# Tuning a minibinder against a YebG family protein

The target is a YebG family protein from Desulfobacterales, and the sequence used may represent just one domain of it. The site comprises a β-strand near its N-terminus, the flanking loops and one face of a helix.

Target sequence: MAVEVRYHVIRNGKEVGMYTSKKEADEHDKMLDIAEKLFVFIGKAENVDIKEDSLDELTVYLSRNREEVIRILKNIKPKMPQAKAAASGIDDDKKAEDKPGKGKKK

Starting 72-residue minibinder: NPSSRGNYLLVEFIFDVPDHGIIRFRHRYYREYDTLDTLSERDVRAIARRLGGNLELARRMRRIVIDYLRRQ

This is the structural model for those sequences.
């Protein structure tokens, strides 16, 4: 007799994901919990008219990308893409100098 | 409160039982309550019917489920 275990994430009585790892199912469930909180919060905006289906998709996107959203909310400058160390110029110094971007002071 | 009863983790145990085929136990886990809904004796008797009336095998399968869930 063999046994296999599967974890189904259920929202409003419907399956929205299936995993063989509880950790993955928990992470999906947590993402949806956060998305629901964002849905309620953004829905309180008085001058924003967003269709319910669009708001649902937007909040899931925000929750899935919440680390980036947090950086944006803290007004942290995005890092340059790490395409290549443009070690040009006097680039014998291989320093990862992460200077503040060319922020404007305005 | 929005119906949290519609939101849960469904844990599915899939048993491949020789001569009886695939038997599934489904268990709802509600994070908000920290309480597990377990298979009732009525559910065990329904499964035993699929096992040719073998209540003892059905109870063993439920024991495996309970032991697994307690390790979580």

Nothing was measured experimentally; all structures and effects described here come from structure prediction.

In the starting model, the binder's first strand paired with the target's strand through backbone hydrogen bonds. Binder L9, V11, F13 and F15 lay along target V9, Y7, V5 and V3, while binder R31 formed a salt bridge with D29 on the target helix. Each variant was built on the running best, initially this design, and compared with it. All changes are to binder residues.

## I14→W + Y68→R

I14→W + Y68→R was predicted to be tolerated, leaving the running best in place. Tryptophan kept the backbone pairing with target E4 and rested against target E4 and R6, as isoleucine had. Arginine still touched target V5 but lost the tyrosine's hydrogen bond to target Y7, which suggests that bond was dispensable.

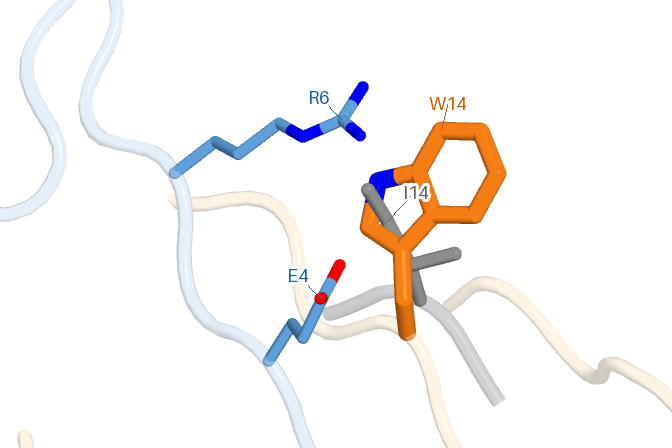
I14→W beside target E4 and R6, with the old side chain gray, the new one orange and target residues blue. Dashes in these pictures mark polar contacts in a single prediction; a bond that most other predictions lack is treated as absent in the text.

## Y8→W + E12→Y + F13→I

Y8→W + E12→Y + F13→I came out behind in the prediction. Tryptophan and isoleucine retained their predecessors' partners, target I10 and V5. Tyrosine at binder position 12 lay against target H8 without the hydrogen bond glutamate had made. That polar loss may have mattered, though it was not tested alone.

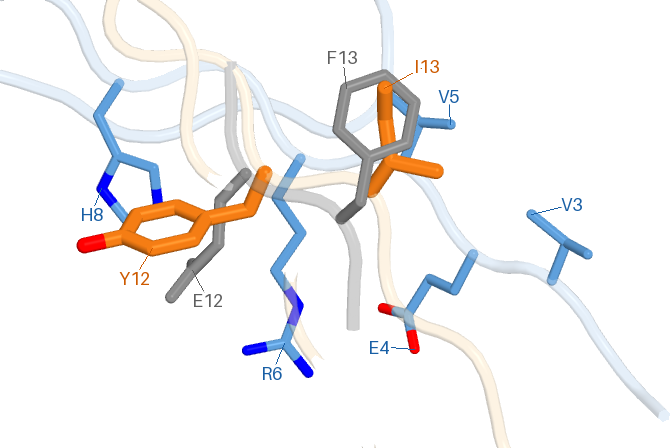
E12→Y and F13→I with target V3, E4, V5, R6 and H8.

## I14→V + Q72→N

Predicted affinity was about level with I14→V + Q72→N, and neither was kept. The shorter valine gave up side-chain contact with target E4 but preserved the backbone bond and still reached target R6. Asparagine stayed against target K22 and added a hydrogen bond involving the backbone, for no evident net gain.

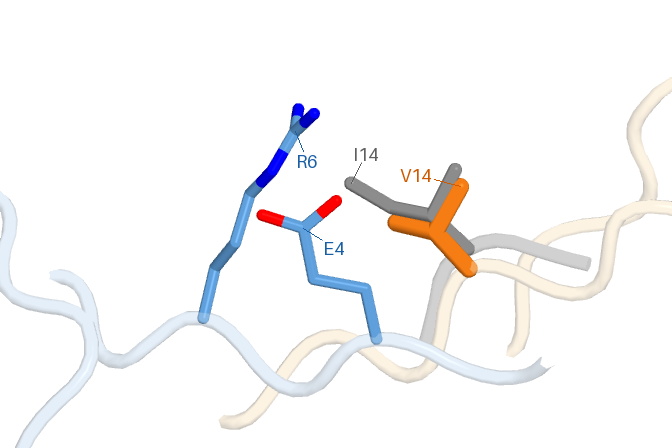
I14→V next to target E4 and R6.

## L10→Y + E12→D + M61→K

The calculation strongly disfavored L10→Y + E12→D + M61→K. Tyrosine lost leucine's side-chain contact with target H8, although aspartate preserved the hydrogen bond to that histidine. Lysine abandoned target M1, and binder D16 lost its backbone pairing with target A2. Replacing a hydrophobic methionine with a charge may have loosened this end of the interface.

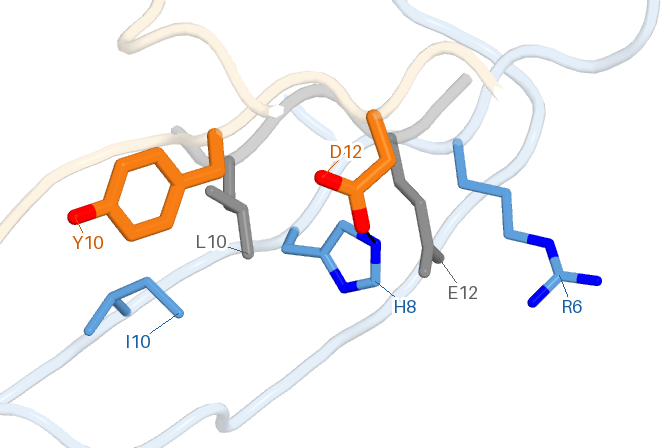
L10→Y and E12→D opposite target R6, H8 and I10.

## I14→V + F15→R + D16→S

I14→V + F15→R + D16→S was predicted to bind worse. Valine retained only its backbone bond to target E4, and serine lost aspartate's pairing with target A2. Arginine still met target M1 and V3, but brought a charge to nonpolar partners. Since valine had been tolerated earlier, the other two changes are likelier culprits.

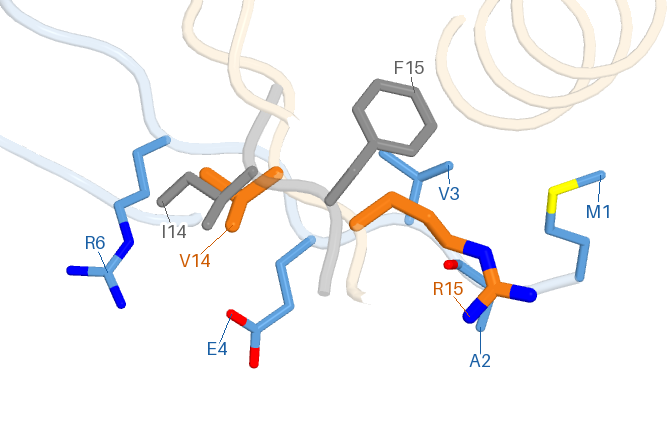
I14→V and F15→R with target M1, A2, V3, E4 and R6.

## L10→F + P18→M + Y68→L

With L10→F + P18→M + Y68→L, the prediction hardly moved, and the running best stood. Phenylalanine covered target H8 and I10 as leucine had, and methionine lost only proline's marginal contact with target M1. Leucine at binder position 68 dropped the hydrogen bond to target Y7 while touching target V3 as well as V5, a reasonable setting for a hydrocarbon side chain.

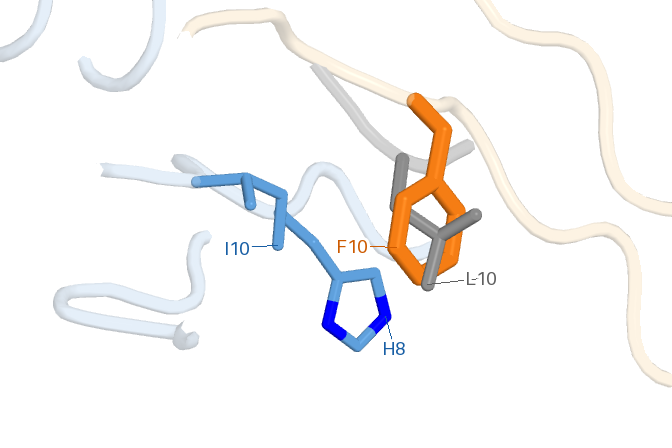
L10→F against target H8 and I10.

## G6→A + F15→I

The calculation was indifferent to G6→A + F15→I, so the pair was set aside. Alanine preserved the backbone bonds to target N12 and G13 and added side-chain contact with that asparagine. Isoleucine took over phenylalanine's contacts with target M1 and V3, suggesting that this nonpolar patch does not require a ring.

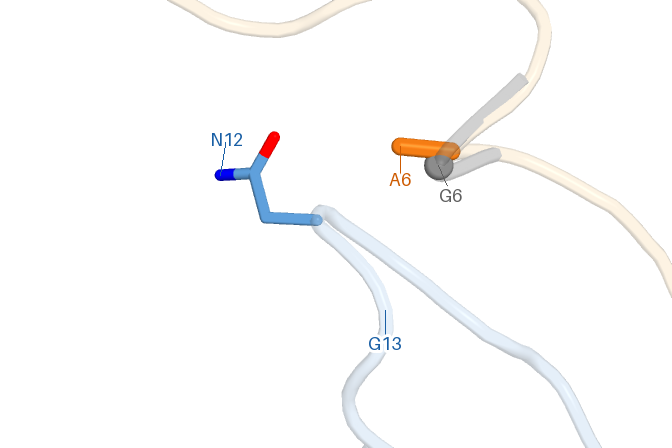
G6→A at target N12 and G13.

## G6→S + I14→R

G6→S + I14→R came out about even and was not retained. Serine, like alanine, touched target N12 without disturbing the backbone bonds. Arginine gained a salt bridge with target E4 but also approached the positive target R6, so attraction and repulsion may have cancelled.

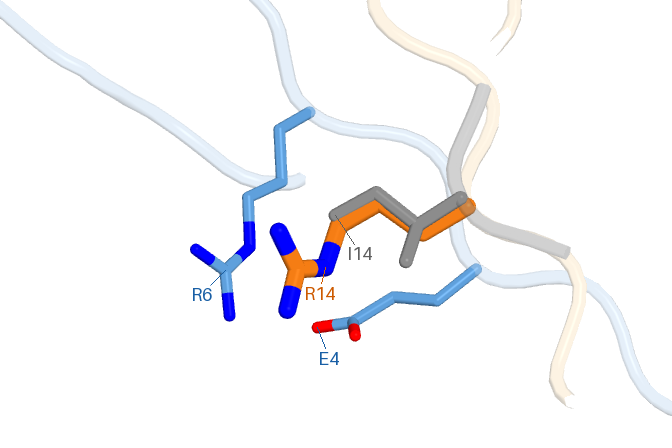
I14→R with target E4 and R6.

## N7→L + Y8→L + L10→N

Predicted affinity decreased sharply with N7→L + Y8→L + L10→N. Leucine at binder position 7 contacted target D29, giving up asparagine's contact with target R11 and hydrogen bond to the target N12 backbone. Leucine at position 8 lost side-chain contact with target I10, while the new asparagine kept the old partners of position 10. Binder G6 also lost its bonds to target N12 and G13, so this end of the pairing appears to have frayed.

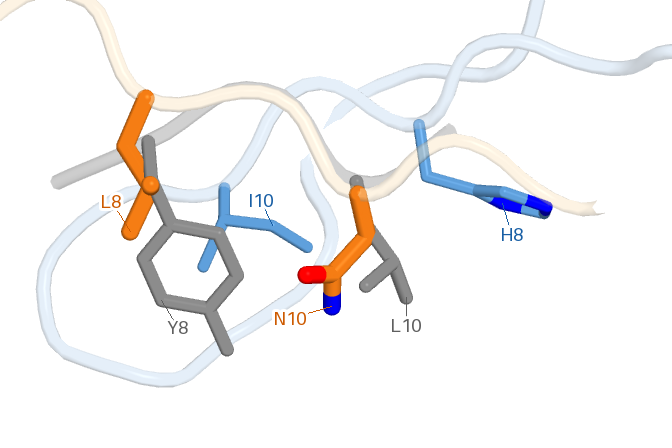
L10→N and Y8→L near target H8 and I10.

## L9→I + D67→E

L9→I + D67→E was predicted to bind better and became the running best. Leucine had touched target Y7 and V9; isoleucine contacted Y7 together with A25 and D29 of the target helix. Binder Y29 gained a hydrogen bond to target K22, and binder R31 reached target K30. The β-branched isoleucine suits a strand and may have seated the binder closer to the helix. Neither residue at binder position 67 made steady target contact, though an indirect contribution remains possible.

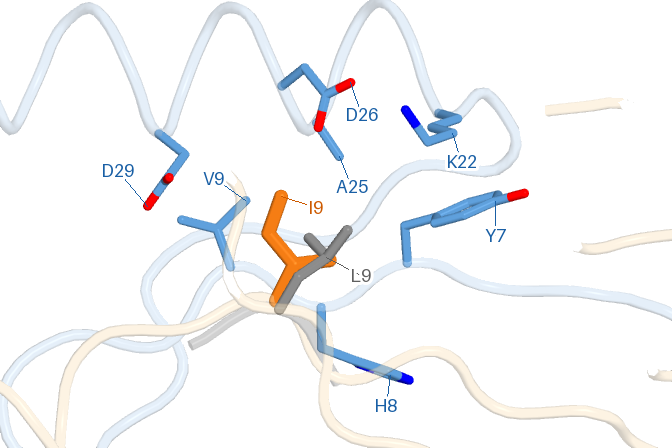
L9→I among target Y7, H8, V9, K22, A25, D26 and D29.

## D16→N + R31→Y + Q72→M

D16→N + R31→Y + Q72→M proved neutral in the prediction and was not carried forward. Binder position 16 now only grazed the target, with either side chain. Tyrosine exchanged arginine's salt bridges with target D29 and D33 for a hydrogen bond to target D26, and methionine reached target Y7 as well as K22. These gains may have offset the lost charge pairs.

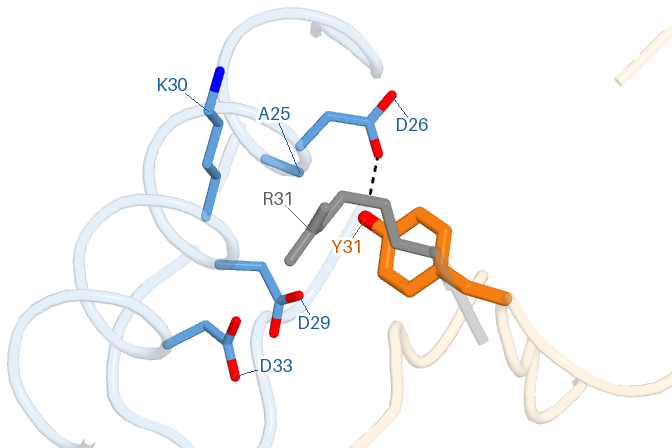
R31→Y facing target A25, D26, D29, K30 and D33.

## G6→D + L10→A + T35→V

The calculation favored G6→D + L10→A + T35→V, making it the new running best. Aspartate held glycine's backbone bonds and added contact with target N12. Alanine remained against target I10 but no longer covered target H8, which binder R26 now touched. Binder position 35 stayed clear of the target, while neighboring L36 gained contact with target K22. Less bulk at position 10 may have let the chains settle together, but no change was isolated.

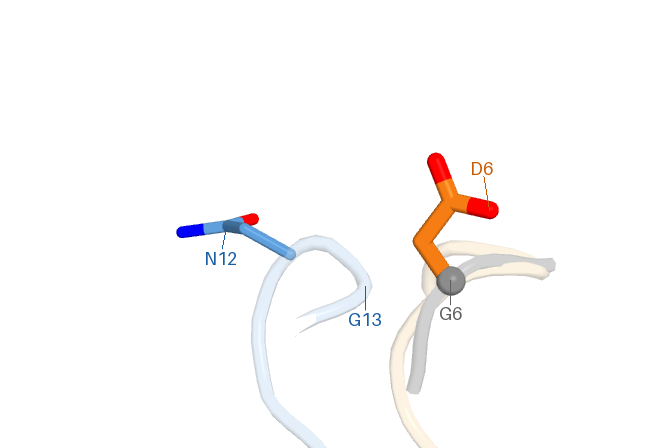
G6→D beside target N12 and G13.

## I9→M + R31→F + Y68→F

I9→M + R31→F + Y68→F fell far behind in the prediction. Methionine lost isoleucine's contact with target D29. Phenylalanine at binder position 31 touched only that aspartate, offering neither arginine's salt bridges nor tyrosine's hydrogen bond. At position 68, contact with target V3 disappeared, and binder Y29 let go of target K22. Much of the damage plausibly came from a weaker hold on the helix.

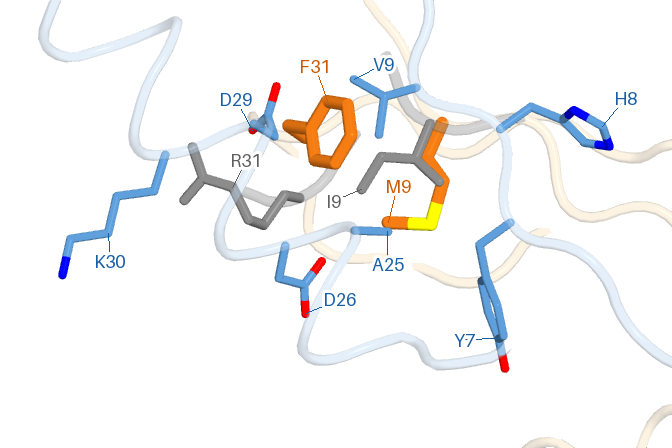
I9→M and R31→F with target Y7, H8, V9, A25, D26, D29 and K30.

## N7→W + A10→H + R26→L

N7→W + A10→H + R26→L was predicted to be damaging. Tryptophan spread across target R11, D33 and E36 but lost asparagine's hydrogen bonds to target N12 and E36, and binder D6 lost its bond to target G13. Histidine reached target H8 as the new leucine withdrew from it. As with N7→L, removing the asparagine coincided with weakened pairing at the target loop.

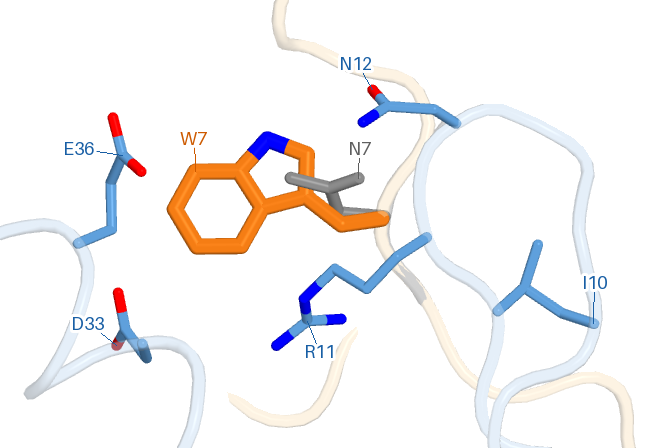
N7→W near target I10, R11, N12, D33 and E36.

## D6→S + A10→F + L69→Q

Predicted affinity decreased with D6→S + A10→F + L69→Q. Serine reproduced aspartate's contacts, and glutamine lost leucine's faint contact with target Y7. Phenylalanine added contact with target H8, while binder R26, L36 and Y68 lost touch with target H8, K22 and V3, respectively. The ring had been tolerated in place of leucine, but may have undone an advantage of the smaller alanine.

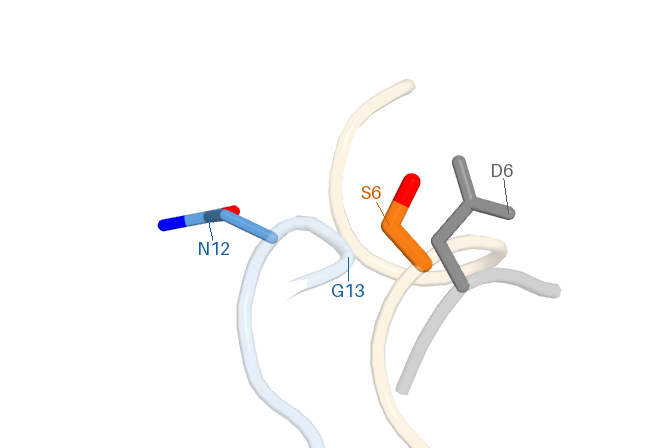
D6→S at target N12 and G13.

## I9→K + R31→Q

I9→K + R31→Q was disfavored by the calculation. Lysine formed salt bridges with target D26 and D29 but left isoleucine's partners, target Y7 and A25. Glutamine merely brushed target D26, forfeiting arginine's salt bridges. The new charge pairs apparently could not repay the combined losses.

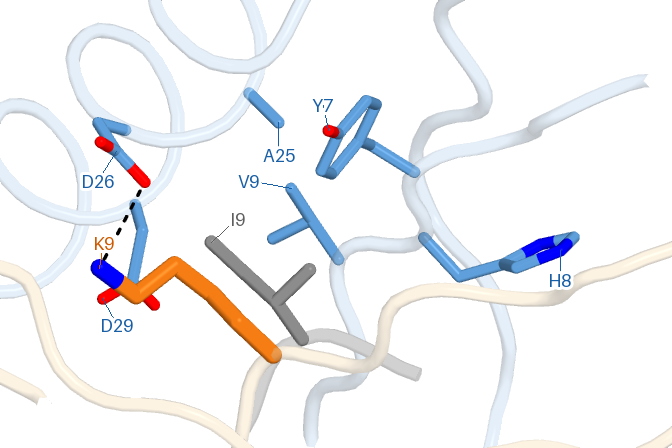
I9→K among target Y7, H8, V9, A25, D26 and D29.

## A10→S + E12→R + R26→V

A10→S + E12→R + R26→V was predicted to bind less well. Serine kept alanine's contacts, and valine lost the old arginine's contact with target H8. Arginine at binder position 12 touched that histidine without glutamate's hydrogen bond. It also put a positive charge opposite target R6, where an acid is probably a better match.

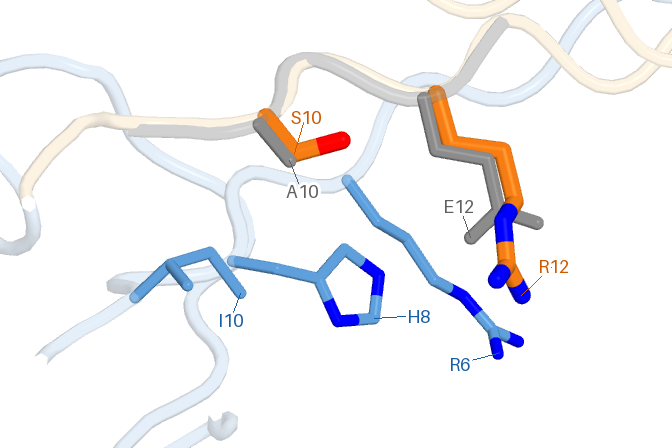
E12→R and A10→S with target R6, H8 and I10.

## R26→E + E32→K + L69→F

R26→E + E32→K + L69→F came out ahead in the prediction and took over as the running best. Lysine removed a like-charge encounter between binder E32 and target D33, though it made little contact itself. Glutamate at position 26 left target H8, and phenylalanine only skimmed target Y7, as leucine had. Binder I9 gained contact with target V9, and binder Y29 a hydrogen bond to target D26. Relief of repulsion is a plausible, unseparated contributor.

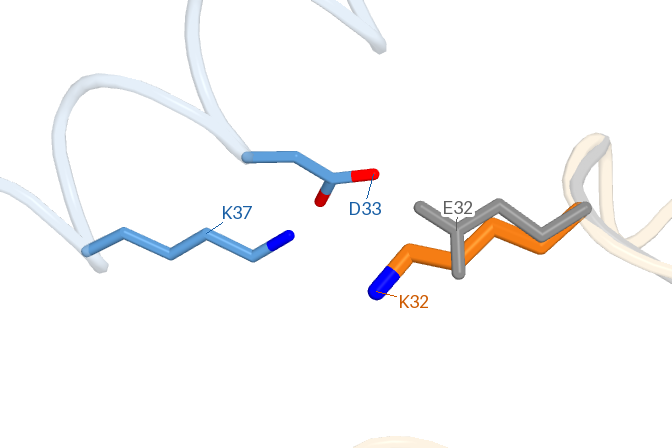
E32→K near target D33 and K37.

## D6→G + I9→L + A10→L

D6→G + I9→L + A10→L, which restored three starting residues, was predicted to bind far worse. Glycine lost side-chain contact with target N12, and leucine at binder position 10 gained nothing over alanine. Leucine at position 9 no longer reached target A25 or D29, and binder Y29 lost its hydrogen bonds to target K22 and D26. This supports the value of the three earlier changes as a group.

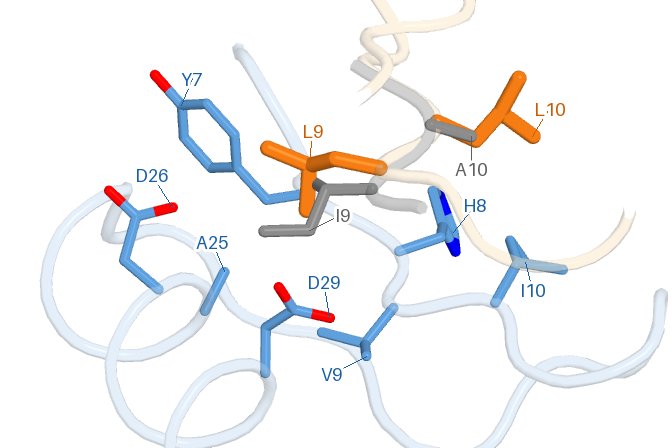
I9→L and A10→L with target Y7, H8, V9, I10, A25, D26 and D29.

## The final design

The overall best carried G6→D + L9→I + L10→A + R26→E + E32→K + T35→V + D67→E + L69→F. It was predicted to bind far better than the starting design, with a confidently modelled interface.

Final sequence: NPSSRDNYIAVEFIFDVPDHGIIRFEHRYYRKYDVLDTLSERDVRAIARRLGGNLELARRMRRIVIEYFRRQ

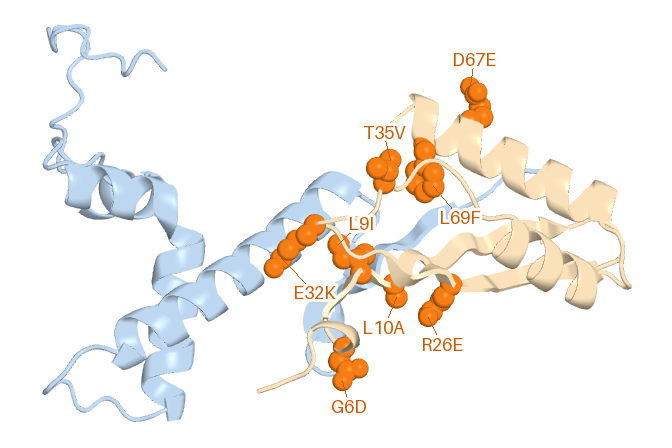
The whole final complex, with the target pale blue, the binder pale orange and side chains that differ from the start as orange spheres.

## What this target wants from a binder

The predictions favored a binder strand paired with the target from E4 through G13, combined with a hold on the adjacent helix. Isoleucine was preferred at binder position 9, where it touched both target elements. Binder Y29 supplied hydrogen bonds to target K22 and D26, and binder R31 paired with target D29 and D33. Tyrosine was tolerated at position 31, whereas variants with phenylalanine or glutamine fell behind.

Along the binder's paired segment, the favored pattern was aspartate at 6, asparagine at 7, tyrosine at 8, a small alanine at 10 and glutamate at 12 to hydrogen-bond with target H8. Hydrophobic binder residues V11, F13, F15, V17, M61 and I64, together with Y68, covered target M1, V3, V5 and Y7. Binder position 14 accepted varied side chains.

The calculations argued against replacing binder N7 with a hydrophobic residue, putting positive charge at positions 9, 12, 15 or 61, enlarging A10, or leaving an acid at position 32 near target D33. Because changes always came in groups, these preferences are inferences from predicted outcomes and await experimental testing.